# Editing a nanobody against a CoA-binding domain protein

An isoleucine at the end of a helix, with glutamine on one side and glycine on the other, marks the site in question on our target, a CoA-binding domain-containing protein from Negativicutes. The binder is a 120-residue nanobody. Every structure and outcome here comes from comparing computer-predicted interfaces, and none is measured.

Target sequence: MSNIDTMINLKTWAVVGATDNKEKFGYKIFKVLLDSGIDVYPINTGVTEILGRKCYPSLKDLPIKPEAVDIVVPPKVGEKIMHECAQIGIKNVWLQPGADAPQVIHVAEELGLNVVHHACVMVEMKKKEA

Starting nanobody: QVQLQESGGGLVQPGGSLRLSCAASGSTSSINSMGWYRQAPGKQREQVATITRAGVTDYADSVKGRFTISRDNAKNTVYLQMNSLKPEDTAVYYCNAYSTDPRRRIEQSWGQGTQVTVSS

Predicted starting complex, target first:
């Protein structure tokens, strides 16, 4: 069973790099997960609300531990986020295209996280619903 | 419902060493990670070192090579060995723990803090 098969059925997610800018990938990912009925939390340091949902400045500020995290931030930021996931006990991370640089994947694997990389969660959600 | 108790702070000369301890009690089986943060007067609290349940560590750049965090799982205690201390390490050091309750609520616990002063 692939890490994709494991993660795609989880019900509680966070999106690190969610945004209210409709042109950005982080907006589209967040909206797809939200519209699919997933309990999804947006993470962005500069935004307070996205699509009617309270936006949190970090994973550490979340009231509940998500089962999975979608990462749509630059690799340097992504490395720090991998450590945050481990600190709060999040085990499943999905690195979007552009966030899935080798150094981020390496850090995630050293931390013992379950990692999906080189795949888009929006594409996989559509396959599941088909 | 995790309680944290720090000890080991004090006054030390530059170049000296101290070892901080933080003992956890209460719902300790729910702890995902423990760590040390510090706050100097007029500054924001900053992360110093963390250690996960699996033993993976993360250090602030300013302390790498000088500080070592370790964990005694049997005692639910973490230690911070601080070597080659500098005046800029002067701060109140706080123990921190992240835990998750059965309803998956993220809980953050803090100790009362222990003063570390590095001065000639």
């Amino acid at each position: 069973m692939s890490n994709i098969d494991t993660m795609i059925n989880l019900k509680t997610w966070a999106v690190v790099g969610a945004t209210d800018n409709k042109e950005k990938f982080g907006y589209k990912i967040f909206k797809v997960l939200l519209d699919s009925g997933i309990d999804v939390y947006p993470i962005n340091t500069g935004v307070t609300e996205i699509l009617g949902r309270k936006c949190y400045p970090s994973l550490k500020d979340l009231p509940i531990k998500p089962e999975a995290v979608d990462i749509v931030v630059p690799p340097k930021v992504g490395e720090k986020i991998m450590h945050e996931c481990a600190q709060i006990g999040i085990k499943n991370v999905w690195l979007q295209p552009g966030a899935d640089a080798p150094q981020v994947i390496h850090v995630a694997e050293e931390l013992g996280l379950n990692v999906v990389h080189h795949a888009c969660v929006m594409v996989e959600m559509k396959k599941k619903e088909a | 419902q995790v309680q944290l108790q720090e000890s080991g702070g004090g006054l030390v000369q530059p170049g000296g060493s101290l070892r901080l301890s933080c003992a956890a009690s209460g719902s300790t089986s729910s702890i995902n990670s423990m760590g040390w943060y510090r706050q100097a007067p007029g500054k924001q609290r900053e992360q110093v070192a963390t250690i996960t349940r699996a033993g993976v560590t993360d250090y602030a750049d300013s302390v790498k090579g000088r500080f070592t965090i370790s964990r005694d799982n049997a005692k639910n205690t973490v230690y911070l060995q601080m070597n080659s201390l500098k005046p800029e390490d002067t701060a109140v050091y706080y123990c921190n723990a992240y835990s998750t309750d059965p309803r998956r609520r993220i809980e953050q616990s803090w100790g009362q803090g222990t003063q570390v002063t590095v001065s000639s």

Numbering runs sequentially along each chain, without an antibody scheme. In the starting model, target I88 meets binder N32 from the first binding loop, CDR1, and binder Y98 and I106 from CDR3. CDR2 lies against target H83, A86, Q87 and L111, while CDR3 also follows the target loop from L62 to K65. Each candidate edits the parent sequence, meaning the best nanobody so far, and is compared with it.

1. Problem: Is S33Y predicted to be affinity-enhancing, affinity-reducing or neutral? Solution: Strongly affinity-reducing. In CDR1, the small S33 rests against target Q87 and hydrogen-bonds to its backbone. With tyrosine, no reliable binding arrangement emerges, perhaps because the ring cannot fit where serine's hydroxyl does. The edit is dropped.

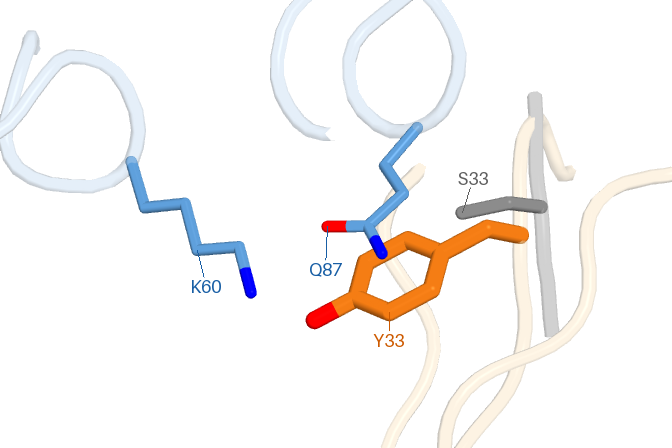
S33Y beside target K60 and Q87, with the old side chain gray, the new one orange and target residues blue. These views use one predicted model apiece and draw its polar contacts as dashes; only those that persist from model to model count as bonds in the text.

2. Problem: In which direction does predicted binding move with Y98N and R104Q, both in CDR3? Solution: Upward, and this candidate becomes the parent sequence. N98 keeps contact with target I88 but leaves target K60, which now hydrogen-bonds to the binder's framework Y37. Q104 gives up arginine's hydrogen bond to target T12 and salt bridge to target E67, but keeps the backbone pairing with target K65 and adds a hydrogen bond to that residue. A neutral amide may suit a neighboring lysine better than arginine does, though neither edit is tested alone.

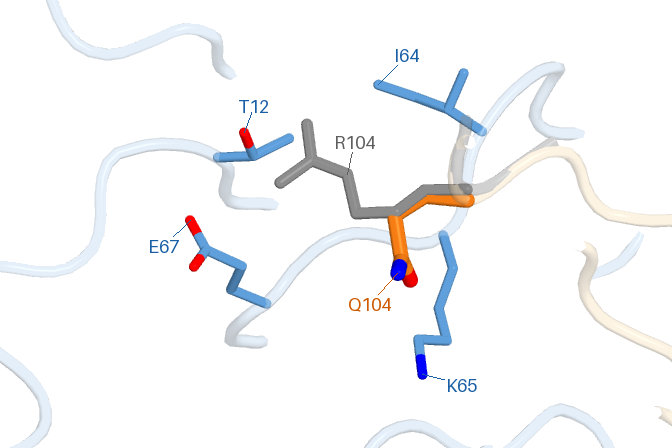
R104Q with target T12, I64, K65 and E67.

3. Problem: What happens to modelled affinity when T50I and I106E are introduced? Solution: It falls sharply, and the parent sequence stays. T50 in CDR2 hydrogen-bonds to target Q87, while I106 nestles among target L62, I64, K65 and I88. The candidate cannot be placed with confidence. Losing the hydroxyl, putting a charge in a largely hydrophobic patch, or both could be responsible.

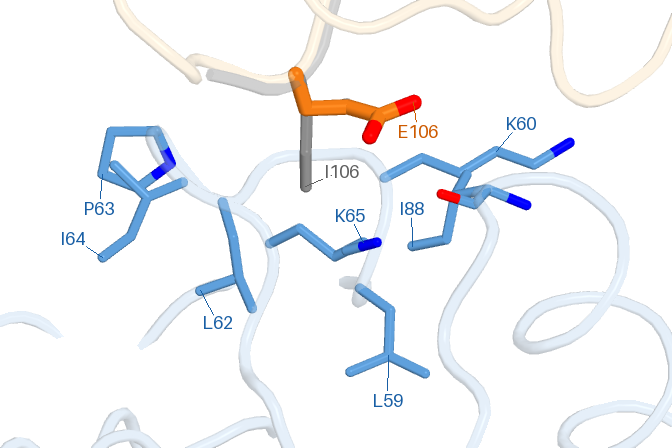
I106E overlaid on the earlier pose, near target L62, I64, K65 and I88.

4. Problem: What is the expected binding outcome of T52W? Solution: Probably diminished binding, so the edit is dropped. T52 in CDR2 sits against target A86. The tryptophan instead meets target P75, G98, D100, A101 and P102, with the nanobody docked differently. This suggests that the original site accommodates so large a ring poorly.

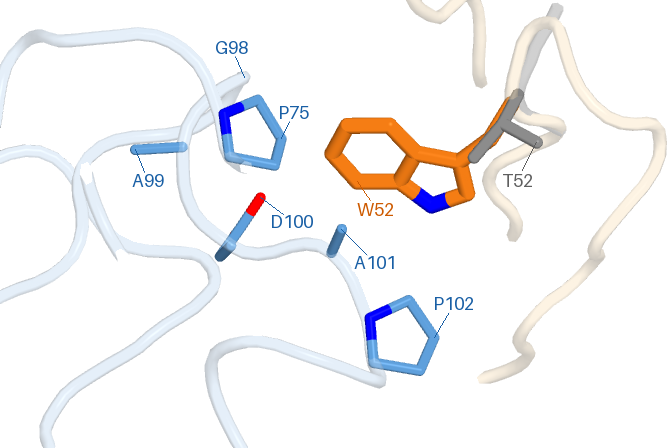
T52W with the old binder overlaid on the new pose, near target P75 and G98 through P102.

5. Problem: What do S33I, D58S and I106H do to predicted affinity? Solution: They lower it greatly, and none is kept. The edits remove the CDR1 hydroxyl beside target Q87, shorten the CDR2 residue against target H83, and put a polar ring where isoleucine meets target I64 and I88. No dependable complex emerges, and the blame cannot be divided.

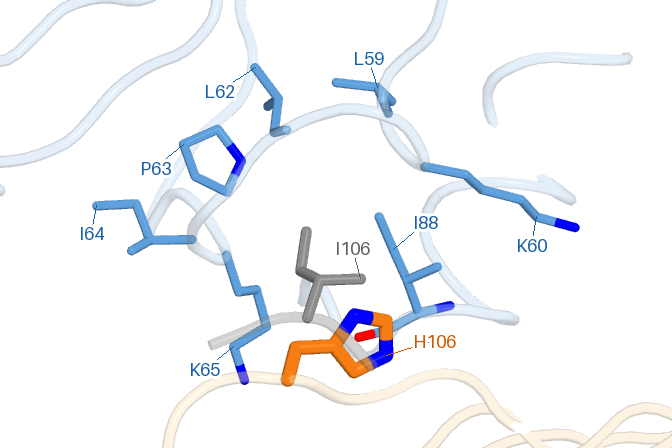
I106H overlaid on the earlier pose, near target L62, I64, K65 and I88.

6. Problem: Is the candidate with T52I, D58N and I106V predicted to improve on the parent sequence? Solution: No, it is roughly equal, and the parent stays. I52 reaches target Q87 as well as A86, N58 still rests on target H83, and the shorter V106 loses target L62. A gain and a loss may be cancelling.

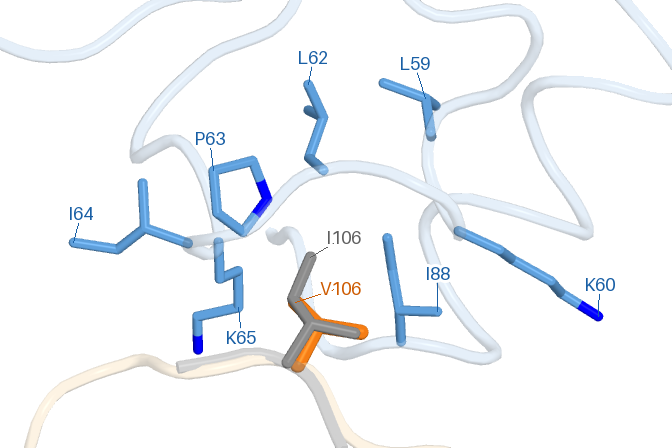
I106V with target L62, I64, K65 and I88.

7. Problem: Does the prediction class T100S as affinity-enhancing, affinity-reducing or neutral? Solution: Affinity-reducing, so threonine stays. In the parent's CDR3, T100 leans on target K65 and hydrogen-bonds to the backbone of target I88. Serine only grazes them. Since both side chains have a hydroxyl, threonine's methyl group probably supplies packing and helps aim the bond.

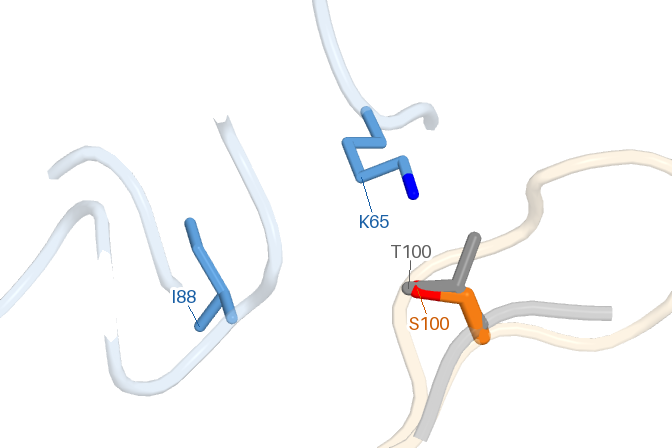
T100S with target K65 and I88.

8. Problem: Which way does computed binding shift with N98Y and I106W? Solution: Steeply downward, and both edits are dropped. Binder N98 and I106 each touch target I88, and with aromatic rings at both positions the nanobody finds no convincing placement. The starting design accommodates Y98, so suspicion falls on the tryptophan or on the combined bulk.

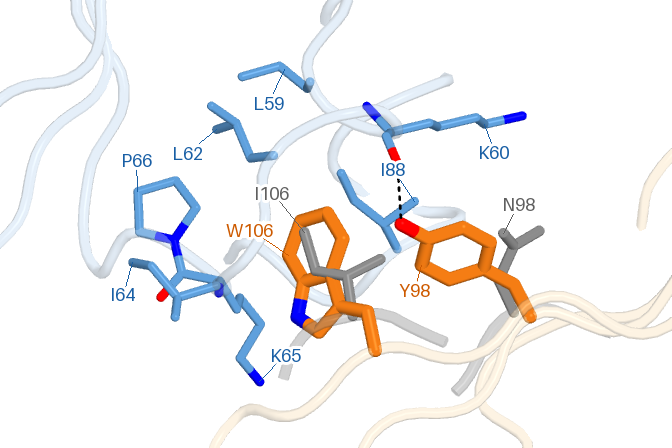
I106W and N98Y with target K60, L62, I64, K65 and I88.

9. Problem: What happens to predicted affinity with N32T and N98K? Solution: It falls a long way, leaving the parent sequence in place. Binder N32 hydrogen-bonds to the backbone of target I88 and lies against target I88 and G89, while N98 also touches that isoleucine. The candidate has no trustworthy pose. Threonine may be too short for the bond, or lysine may be repelled by target K60.

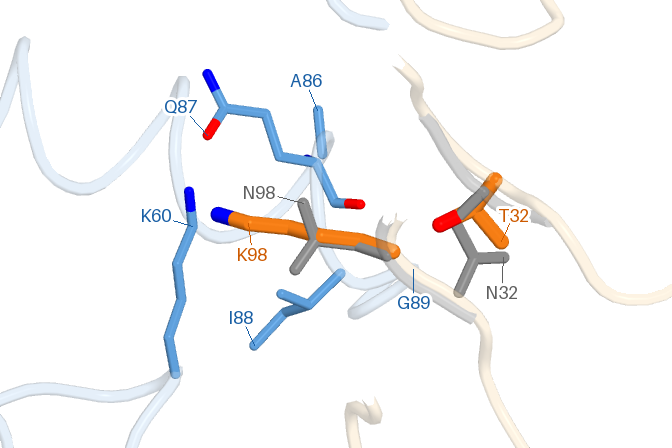
N32T and N98K overlaid on the earlier pose, near target K60, I88 and G89.

10. Problem: What binding outcome should we expect from T57D and I106H? Solution: Probably much weaker binding, and neither edit is kept. T57 in CDR2 only brushes target H83, whereas I106 is well seated in the hydrophobic patch. As in candidate 5, the docking becomes uncertain. The shared histidine is the likelier cause, although it is never tested alone.

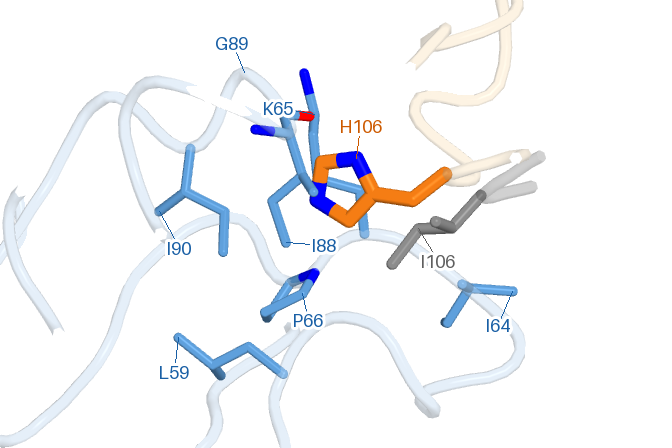
I106H overlaid on the earlier pose, near target I64, K65, I88 and I90.

11. Problem: What does T52I alone do to modelled affinity? Solution: It raises it, and the edit joins the parent sequence. Isoleucine keeps threonine's contact with target A86 and extends to target Q87, while binder Q104 gains contact with target I64. A modestly larger, nonpolar branch seems to suit a spot that tryptophan does not. This also suggests that D58N, I106V or both offset the benefit in candidate 6.

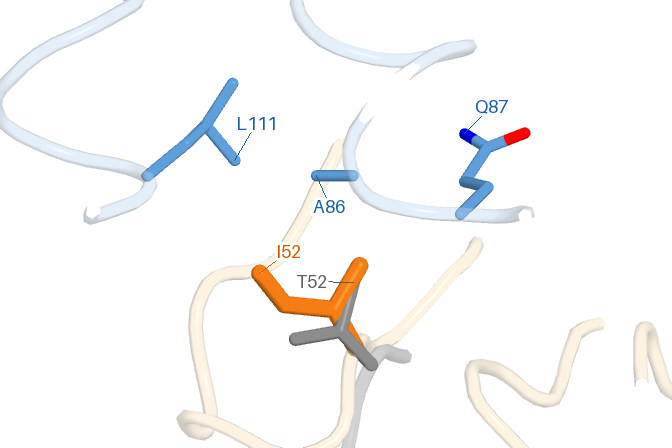
T52I with target A86, Q87 and L111.

12. Problem: Are S33K and Q108N together predicted to be an improvement? Solution: No, they are a large step backward and are dropped. Q108 in CDR3 merely skims target K60, but S33 bonds to the backbone of target Q87. The complex is poorly defined, as with tyrosine or isoleucine at binder position 33, which points to a need for something small there.

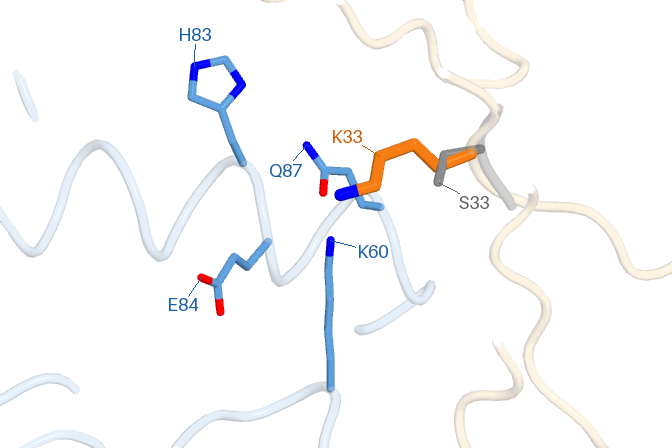
S33K overlaid on the earlier pose, near target K60, H83, E84 and Q87.

13. Problem: Are N98Y, Q104R and I106W expected to enhance affinity, reduce it or leave it alone? Solution: They reduce it greatly, and the parent sequence stays. Y98 meets target K60 and I88, and W106 lies against target K60, I64, K65 and I88 but misses L62. R104 makes no lasting contact, so the hydrogen bonds to target K65 vanish, and binder N32 loses its bond to target I88. The rings may keep their own contacts while displacing their neighbors.

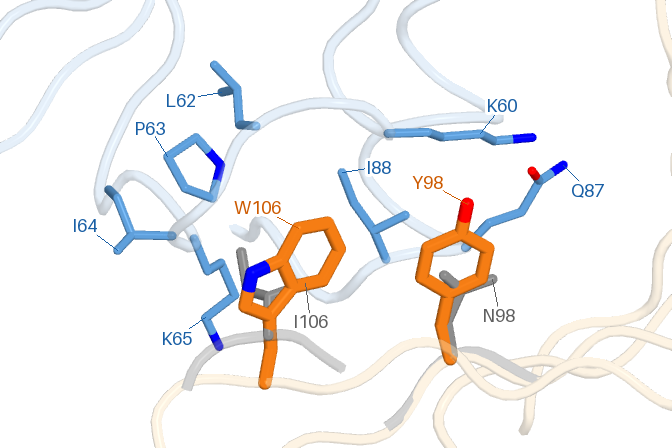
I106W and N98Y with the old binder overlaid on the new pose, near target K60, I64, K65 and I88.

14. Problem: In which direction do D58L, Q104Y and R105L take predicted binding? Solution: Far downward, so none is carried forward. In the parent, D58 rests on target H83, Q104 hydrogen-bonds to target K65, and R105 in CDR3 hardly reaches target P63 and I64. Replacing these polar residues with more hydrophobic ones leaves no reliable pose, so contacts cannot single out a cause.

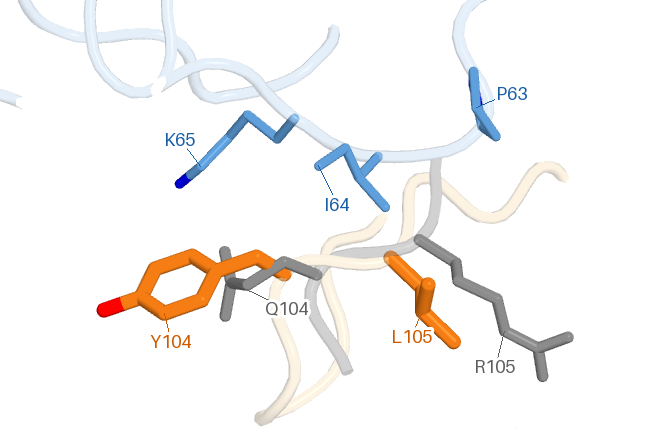
Q104Y and R105L with target P63, I64 and K65.

15. Problem: What happens to computed affinity when V56Y, Q104R and I106Y are introduced? Solution: It drops steeply, and the parent sequence stays. Rings replace compact side chains at V56, against target L111, and at I106, in the hydrophobic patch, while arginine returns a positive charge beside target K65. Crowding or repulsion is plausible, but the modelled complex is too uncertain to say.

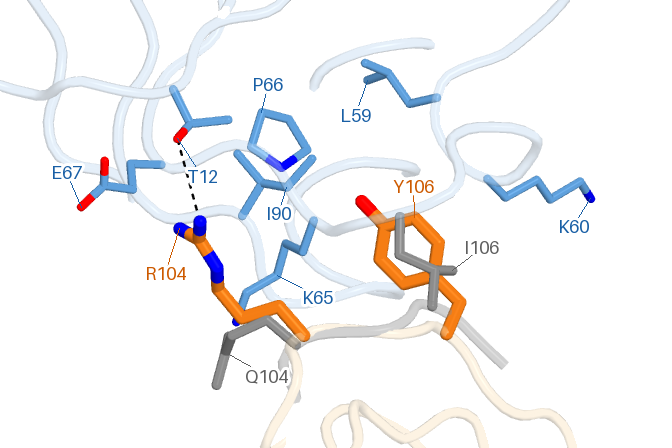
I106Y and Q104R with target T12, K60, K65 and E67.

16. Problem: What is the expected binding outcome of A54R, P102R and I106L? Solution: Probably improved binding, and all three edits are kept. In CDR2, R54 reaches target L111 and G112, where alanine makes no lasting contact. Binder position 102 in CDR3 has no steady partner before or after. L106 keeps isoleucine's hydrophobic neighbors and restores a backbone hydrogen bond with target P63, seen in the starting design. Arginine's reach and leucine's different branching may both help, but their effects are not separated.

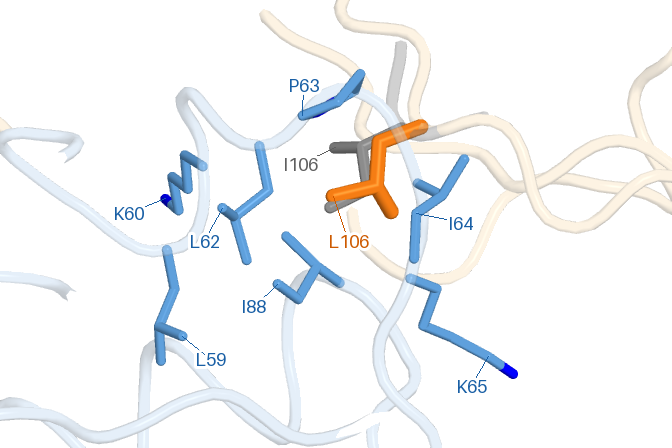
I106L with target L62, P63, I64, K65 and I88.

Candidate 16 is the best design overall. It carries T52I, A54R, Y98N, P102R, R104Q and I106L, has a confidently modelled interface, and is predicted to bind far better than the start.

Final nanobody: QVQLQESGGGLVQPGGSLRLSCAASGSTSSINSMGWYRQAPGKQREQVATIIRRGVTDYADSVKGRFTISRDNAKNTVYLQMNSLKPEDTAVYYCNANSTDRRQRLEQSWGQGTQVTVSS

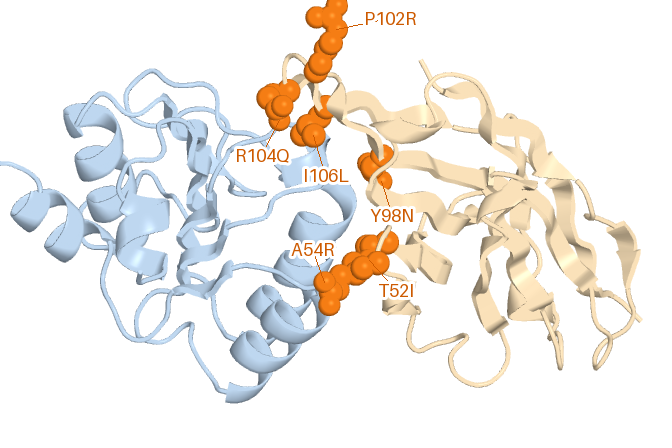
The whole final complex, with the target pale blue, the binder pale orange and side chains that differ from the start as orange spheres.

What does this target want from a binder? The predictions favor compact polar side chains around target Q87 and I88, where binder N32, S33, T50 and T100 supply hydrogen bonds and N98 sits alongside. On the target's L62 to K65 loop, they favor a medium aliphatic residue at binder position 106, leucine or isoleucine, with backbone pairing to target P63 and K65. Neutral Q104 and framework Y37 on the binder offer hydrogen bonds to the target's lysines.

In CDR2, isoleucine at position 52 is the only gain shown by a lone edit. Binder R54 and V56 cover target L111, and binder D58 ends up against target H83 with a salt bridge to target K80.

The predictions disfavor enlarging binder S33, trimming T100 to serine and placing tryptophan at position 52. They also argue against glutamate or aromatic rings at binder position 106, although that evidence comes entirely from combined edits.